Side-chain changes in an antibody Fv designed against ClpS

The surface we are looking at has two characters. One part is helical and rich in methionine and valine, and beside it lie loops bearing asparagines and acidic side chains. It belongs to the ATP-dependent Clp protease adapter protein ClpS from Cyanophyceae, and the binder modelled over it is an antibody Fv.

Here is the target: MAVDTIKSRSTSTVRKPAPRYRVLLHNDDFNSMEYVVESLMKVVPSLSMPQAVNVMMQAHVSEVGVVIVCAQEHAEFYCEGLKGKGLTSSIEPEE

Here is the starting design: VH: QVQLVQSGAEVKKPGASVKVSCKAFGYNPLFNLMHWVRQAPGQGLEWVGWIFFLYGDTRYAQKFQGRVTMTRDTSISTAYMELSRLRSDDTAVYYCARIVTDFQGDKRDYWGQGTMVTVSS VL: DIQMTQSPSSVSASVGDRVTIACQASQSVKDRLNWYQQRPGKAPQLLIYKASSLASGVPSRFSGSGSGTDFTLTINSLQPEDFATYYCQQVKSLPYTFGGGTKLEIK

A model of the two together, with the target as the first chain:
Amino acid sequence: MAVDTIKSRSTSTVRKPAPRYRVLLHNDDFNSMEYVVESLMKVVPSLSMPQAVNVMMQAHVSEVGVVIVCAQEHAEFYCEGLKGKGLTSSIEPEE
Amino acid sequence: QVQLVQSGAEVKKPGASVKVSCKAFGYNPLFNLMHWVRQAPGQGLEWVGWIFFLYGDTRYAQKFQGRVTMTRDTSISTAYMELSRLRSDDTAVYYCARIVTDFQGDKRDYWGQGTMVTVSS
Amino acid sequence: DIQMTQSPSSVSASVGDRVTIACQASQSVKDRLNWYQQRPGKAPQLLIYKASSLASGVPSRFSGSGSGTDFTLTINSLQPEDFATYYCQQVKSLPYTFGGGTKLEIK
Repeated sequence: MAVDTIKSRSTSTVRKPAPRYRVLLHNDDFNSMEYVVESLMKVVPSLSMPQAVNVMMQAHVSEVGVVIVCAQEHAEFYCEGLKGKGLTSSIEPEE
Repeated sequence: QVQLVQSGAEVKKPGASVKVSCKAFGYNPLFNLMHWVRQAPGQGLEWVGWIFFLYGDTRYAQKFQGRVTMTRDTSISTAYMELSRLRSDDTAVYYCARIVTDFQGDKRDYWGQGTMVTVSS
Repeated sequence: DIQMTQSPSSVSASVGDRVTIACQASQSVKDRLNWYQQRPGKAPQLLIYKASSLASGVPSRFSGSGSGTDFTLTINSLQPEDFATYYCQQVKSLPYTFGGGTKLEIK
């Protein structure tokens, strides 16, 4: 039996949440829909196929789709990965 | 050889419905839109809508909303467009069409041969 | 809906001529503009996409230019097979509206 010590964590720690960034996919007419979906899933492996299709279709219909929201370092990594696949991508702060 | 083949001409009375089929031969990508476009005799082209072959999602021009239904059967590579409550100004050639990206990254389109739908009393 | 206005509605020209056809959108469509050729009794065929990119197999005598609201299709050194009707289409916003067409006739 573990004697769990319930300790009050310091409430004096004032930390802003890490800023979150949207990774955006912009519409283009160069790449097939299948290639876009494959590229999304390869660059952002947490996306399921239905999620990747939704992002691709959002970009197709509305000029921009939101790929994922994450910490800045990851967003930059994903954005560069998408650009490396020949896609048009950018990031923007969520707030 | 990539080809879209449509069902034959139809003659209908006002108030009836028509269902046009479009069968794809050769390459038929699921991650692709099948468009429907019509052309009244002696007139220009009018976009009716599209269907996304993989999931069957559709978008229609507002003037057809409520009267048009687009479906597909992936097992036989066939798209369908049904137009209900026909009126004489629905008389037109109805085309199915798609645009694909080739291996060089260039666009190529494929069109069905067209289906004449005549609405007359 | 975005209205697409083509001009002229018809043009007469001779083999070897240079022909220019205009297309104007009622609001910006950026570069989301296609051009189609339709020969009599045939389905349309894509010539230009993204305002200026040639579709697969299209001869280099065809070119497209413009962005925003004003677009131009140019045919250099007109050939007998080019006598057809030409349509622009915006593909930026649903519904994907076509221009009214320009009929190119032999003089």

Every structure and outcome we discuss is a computed prediction, and none has been tested by experiment. Binder residues are marked heavy or light, and numbering runs sequentially along each chain, without an antibody scheme. Each step makes one change to the working design, our best so far, and is compared with it.

Step 1. We begin with heavy W50V, in CDR-H2, where the tryptophan lies against target Met57 and Val61. In the prediction, this change seems to hurt binding badly. The variant cannot be placed reliably on the target, so we have no new contacts to read. Valine is hydrophobic too, but it probably cannot span the surface that an indole ring covers. We keep the tryptophan.

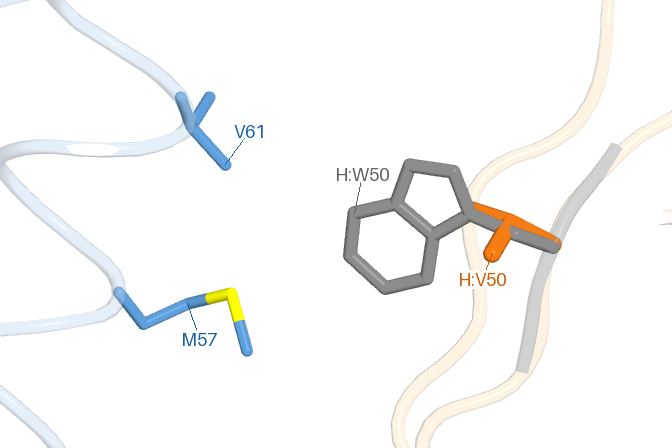
Heavy W50V laid onto the earlier pose, with the old side chain gray, the new one orange, and target Met57 and Val61 blue. Each close-up shows one of several predicted models, with close polar atoms joined by dashes; the text goes by what most predictions agree on, which may be fewer bonds.

Step 2. Light R32H changes a CDR-L1 arginine that forms salt bridges with target Asp29 and Glu63 and a hydrogen bond to the backbone of target Asn27. In silico, it should lower affinity sharply, and no dependable complex emerges. Histidine is shorter and mostly neutral, so it is presumably a poor link between two carboxylates. The arginine stays.

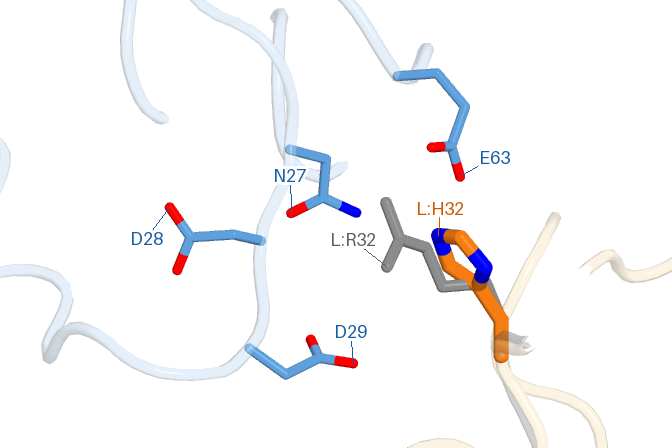
Light R32H laid onto the earlier pose, beside target Asn27, Asp28, Asp29 and Glu63.

Step 3. Heavy L54Q puts an amide in place of a CDR-H2 leucine that only grazes target Val53. Predicted binding is greatly weakened relative to the working design, and the binder's position becomes uncertain. A polar group may sit badly beside valine, although so faint a contact hardly explains so large a loss. We retain leucine.

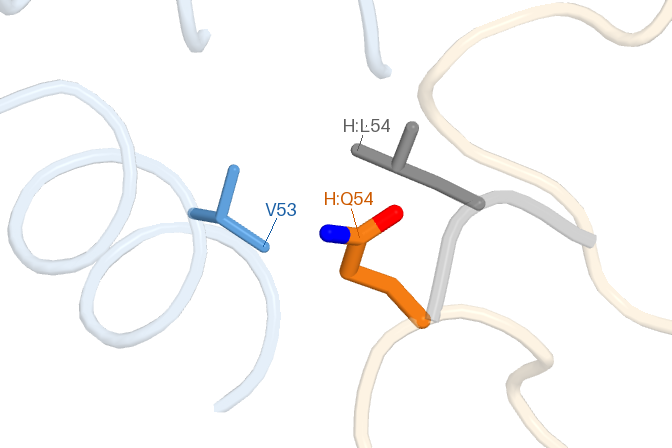
Heavy L54Q next to target Val53.

Step 4. Next door, heavy Y55F removes the hydroxyl from a tyrosine resting on target Val53. The modelled interface is likely far worse than that of the working design, and it has no trustworthy geometry. Phenylalanine could offer the same ring, so the packing does not account for this. Perhaps the position needs a polar tip. The change is set aside.

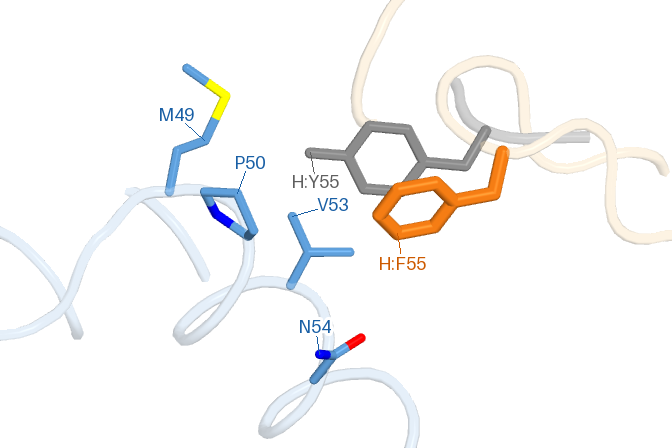
Heavy Y55F with target Met49, Pro50, Val53 and Asn54.

Step 5. Light K50W replaces a CDR-L2 lysine that brushes target Asp29 and Phe30. As computed, this binder underperforms the working design by a wide margin and finds no convincing placement. A plausible reading is that a flexible positive side chain suits this acidic loop better than a bulky neutral ring. Lysine remains.

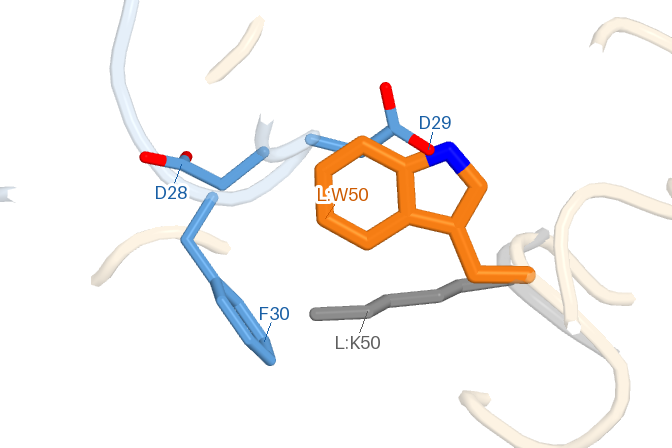
Light K50W laid onto the earlier pose, near target Asp28, Asp29 and Phe30.

Step 6. Heavy K107G takes us to CDR-H3, where the lysine leans on target Asp29 and hydrogen-bonds to its backbone. The change seems to do severe harm to predicted binding, leaving the arrangement of the complex in doubt. Glycine has no side chain to make those contacts, and it may also loosen the binder's loop. We are still working with the starting design.

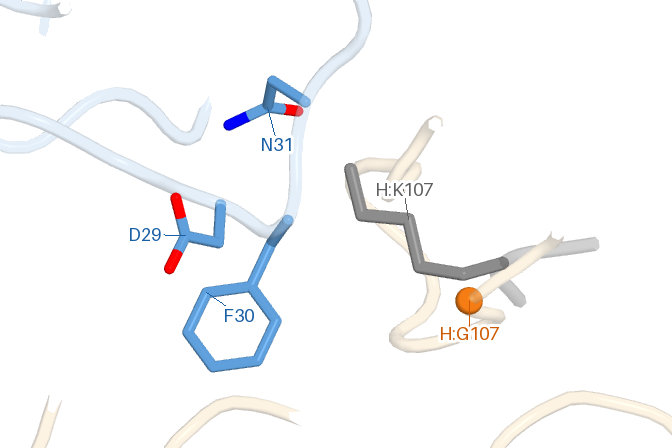
Heavy K107G beside target Asp29, Phe30 and Asn31.

Step 7. Heavy F31W enlarges a CDR-H1 ring that sits against target Met33, Glu34, Val37 and Met49. In silico, this should raise affinity. Tryptophan keeps those partners and also reaches target Val53, which heavy Phe52 gives up. The broader ring probably covers this largely hydrophobic patch more fully. Heavy Trp31 enters the working design.

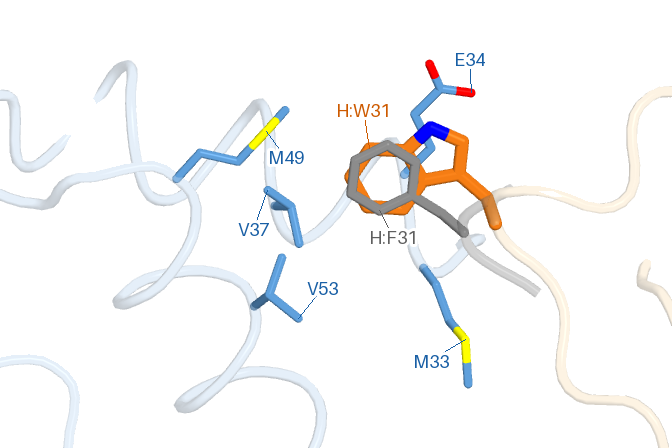
Heavy F31W among target Met33, Glu34, Val37, Met49 and Val53.

Step 8. Heavy F52E exchanges a CDR-H2 phenylalanine, in contact with target Met33, Met56 and Met57, for glutamate. The prediction is for much weaker binding than the working design's, with no reliable structure to inspect. Methionines mould well around an aromatic ring, whereas a carboxylate here would probably lose its water without finding a countercharge. We keep phenylalanine.

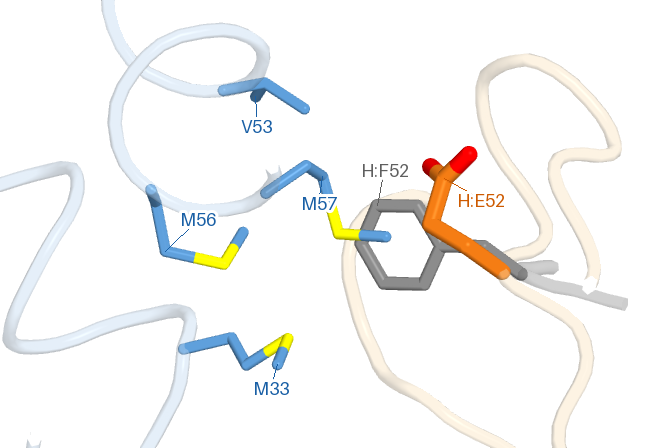
Heavy F52E with target Met33, Val53, Met56 and Met57.

Step 9. Heavy L54A shortens the leucine that skims target Val53. The computed interface is likely worse than the working design's. Alanine makes no lasting contact with the target. Taken with the glutamine variant, this suggests that both reach and hydrophobic character count here, even though the contact looks marginal. Leucine stays.

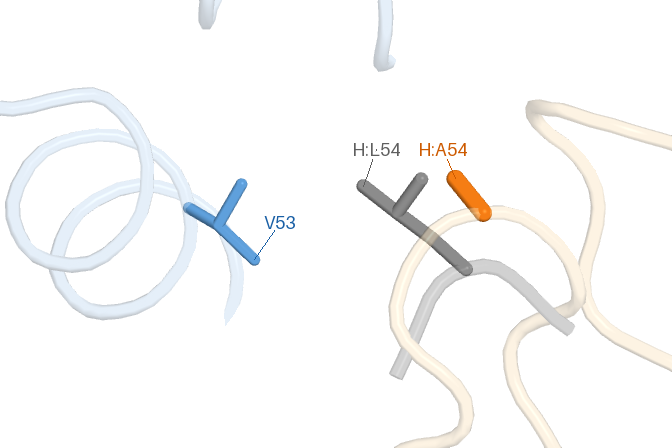
Heavy L54A next to target Val53.

Step 10. Heavy L33H alters a CDR-H1 leucine nestled against target Met33 and His60. In the model, the variant falls far short of the working design and cannot be positioned with confidence. A flat, polar imidazole may fit poorly where a nonpolar side chain meets the methionine. We do not carry it forward.

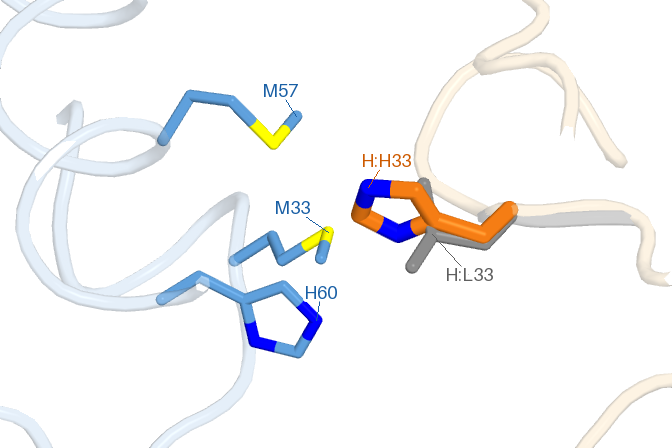
Heavy L33H laid onto the earlier pose, with target Met33, Met57 and His60.

Step 11. Heavy T101K lengthens a CDR-H3 residue that, in the working design, lightly touches target Asp29 and Phe30. The change seems not to matter for predicted binding. Yet lysine hydrogen-bonds to the backbones of both residues and lies along target Phe30. Possibly the cost of ordering and partly desolvating a long, charged side chain cancels the gain. Threonine remains.

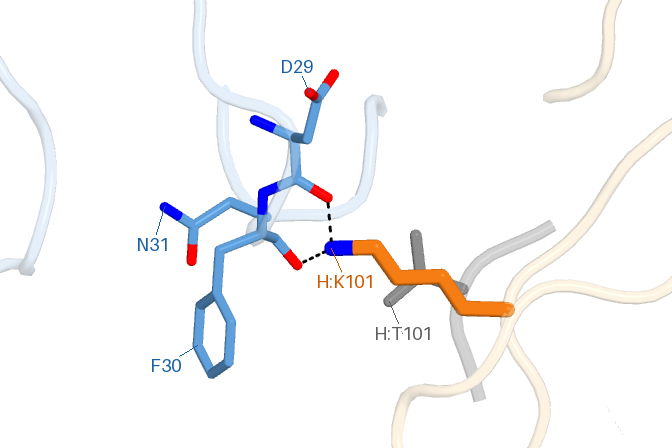
Heavy T101K beside target Asp29, Phe30 and Asn31.

Step 12. Heavy D102P replaces a CDR-H3 aspartate that has no persistent contact with the target. In silico, affinity should rise substantially. Proline settles against target Asn27, and its backbone hydrogen-bonds to target His60. Its neighbour, heavy Phe103, now meets target Asn27 and Asp28, making a backbone-to-backbone hydrogen bond with the latter. In exchange, heavy Trp50 loses target Val61, and heavy Lys107 loses packing and a salt bridge with target Asp29. Proline may hold the loop in a shape that fits, and removing a negative charge near an acidic surface may also help. This variant cannot separate the two effects. We adopt heavy Pro102.

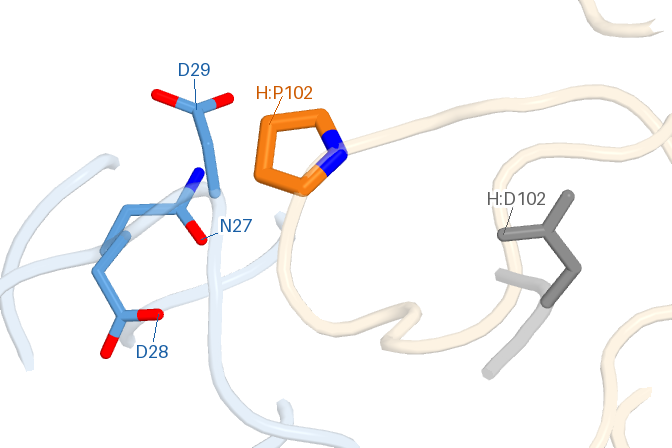
Heavy D102P, with the old binder laid onto the new pose, near target Asn27, Asp28 and Asp29.

Step 13. Heavy Y55N returns us to the tyrosine lying on target Val53. Modelled binding is improved relative to the working design. Asparagine only grazes that valine, while heavy Leu54 now presses against it. A smaller residue may give the leucine room. Asparagine is also polar, as phenylalanine in step 4 is not, though that comparison uses an earlier design. Heavy Asn55 is carried forward.

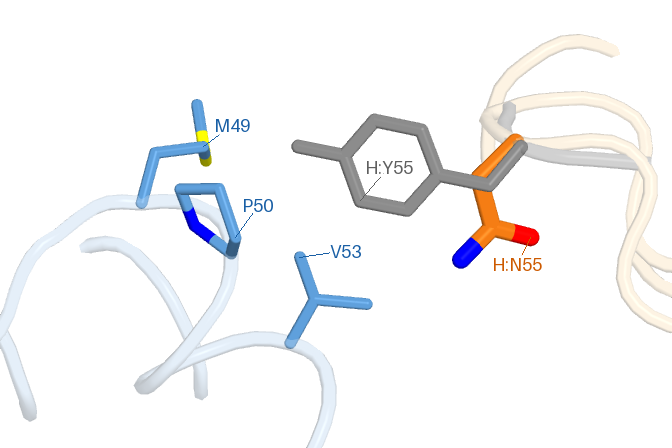
Heavy Y55N with target Met49, Pro50 and Val53.

Step 14. Heavy W31I swaps out the tryptophan, which now covers target Met33, Glu34, Val37, Met49 and Val53 and hydrogen-bonds to the glutamate. The predicted interface is likely poorer than the working design's. Isoleucine reaches only target Met33 and Glu34. Heavy Phe52 trades target Met33 for Val53, and heavy Leu54 loses its hold on that valine. As in step 7, the patch appears to reward a broad ring. Tryptophan stays.

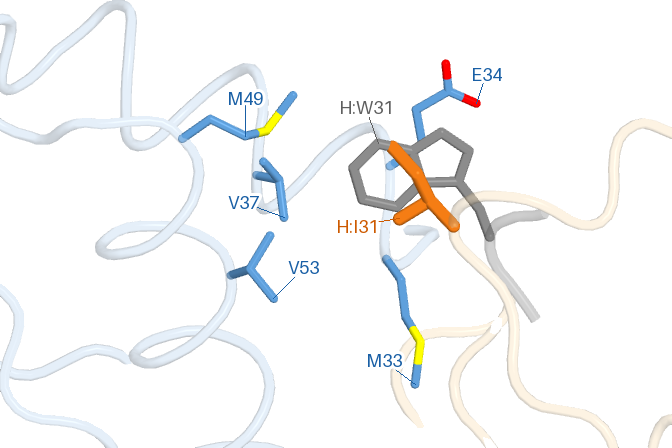
Heavy W31I among target Met33, Glu34, Val37, Met49 and Val53.

Step 15. Light Y96F removes the hydroxyl from a CDR-L3 tyrosine in glancing contact with target His60. The binder is expected to perform like the working design. Phenylalanine touches the histidine just as lightly, which suggests the hydroxyl contributes little. Elsewhere, light Lys30 gains a salt bridge with target Glu63, while heavy Trp31 and Leu54 lose their packing against target Val53. These shifts may offset each other. We keep tyrosine.

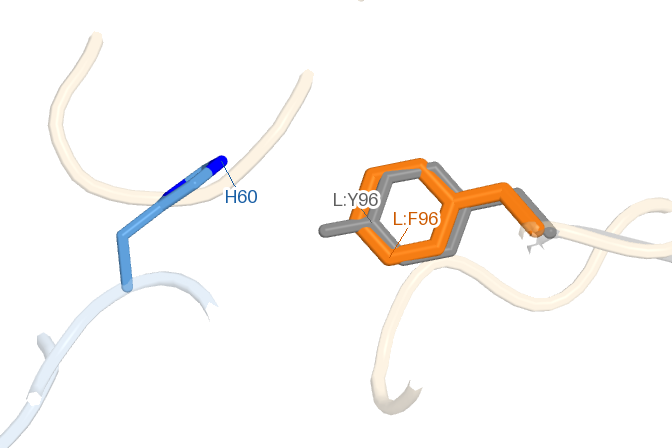
Light Y96F next to target His60.

The best design of the series therefore carries heavy F31W+D102P+Y55N. It is predicted to bind far better than the start, and its interface is modelled with confidence.

Here is its sequence: VH: QVQLVQSGAEVKKPGASVKVSCKAFGYNPLWNLMHWVRQAPGQGLEWVGWIFFLNGDTRYAQKFQGRVTMTRDTSISTAYMELSRLRSDDTAVYYCARIVTPFQGDKRDYWGQGTMVTVSS VL: DIQMTQSPSSVSASVGDRVTIACQASQSVKDRLNWYQQRPGKAPQLLIYKASSLASGVPSRFSGSGSGTDFTLTINSLQPEDFATYYCQQVKSLPYTFGGGTKLEIK

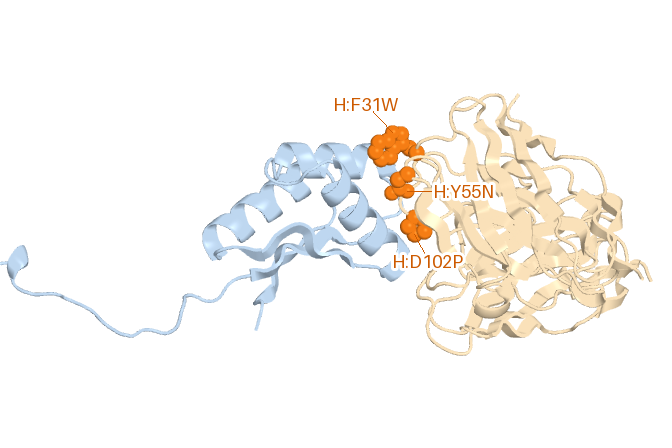
The whole final complex, with the target pale blue, the binder pale orange, and the side chains changed by heavy F31W+D102P+Y55N as orange spheres.

So what does this target want from a binder? On its helices, the predictions favor large hydrophobic side chains. Heavy Trp31 spreads from target Met33 to Val53, heavy Phe52 sits among the methionines, and heavy Trp50 covers target Met57 and, in the final model, Val61 again. Heavy Leu33 and Leu54 fill in around them, while a small polar residue is preferred at heavy position 55.

Along the acidic loops, the predictions favor positive partners: light Arg32 between target Asp29 and Glu63, with light Lys50 and heavy Lys107 also at that aspartate. They favor proline over aspartate at heavy position 102, with heavy Phe103 beside it lodged among target Leu25, Val36, Met56 and Ala59 and anchored by backbone hydrogen bonds. Heavy position 101 and light position 96 each tolerate the one alternative tried.

The predictions argue against shrinking the tryptophans, placing polar or charged groups at the hydrophobic contacts, using phenylalanine at heavy position 55, and stripping positive side chains from beside the acidic loops. They also counsel care with faint contacts, since a residue that hardly meets this target can still be costly to replace.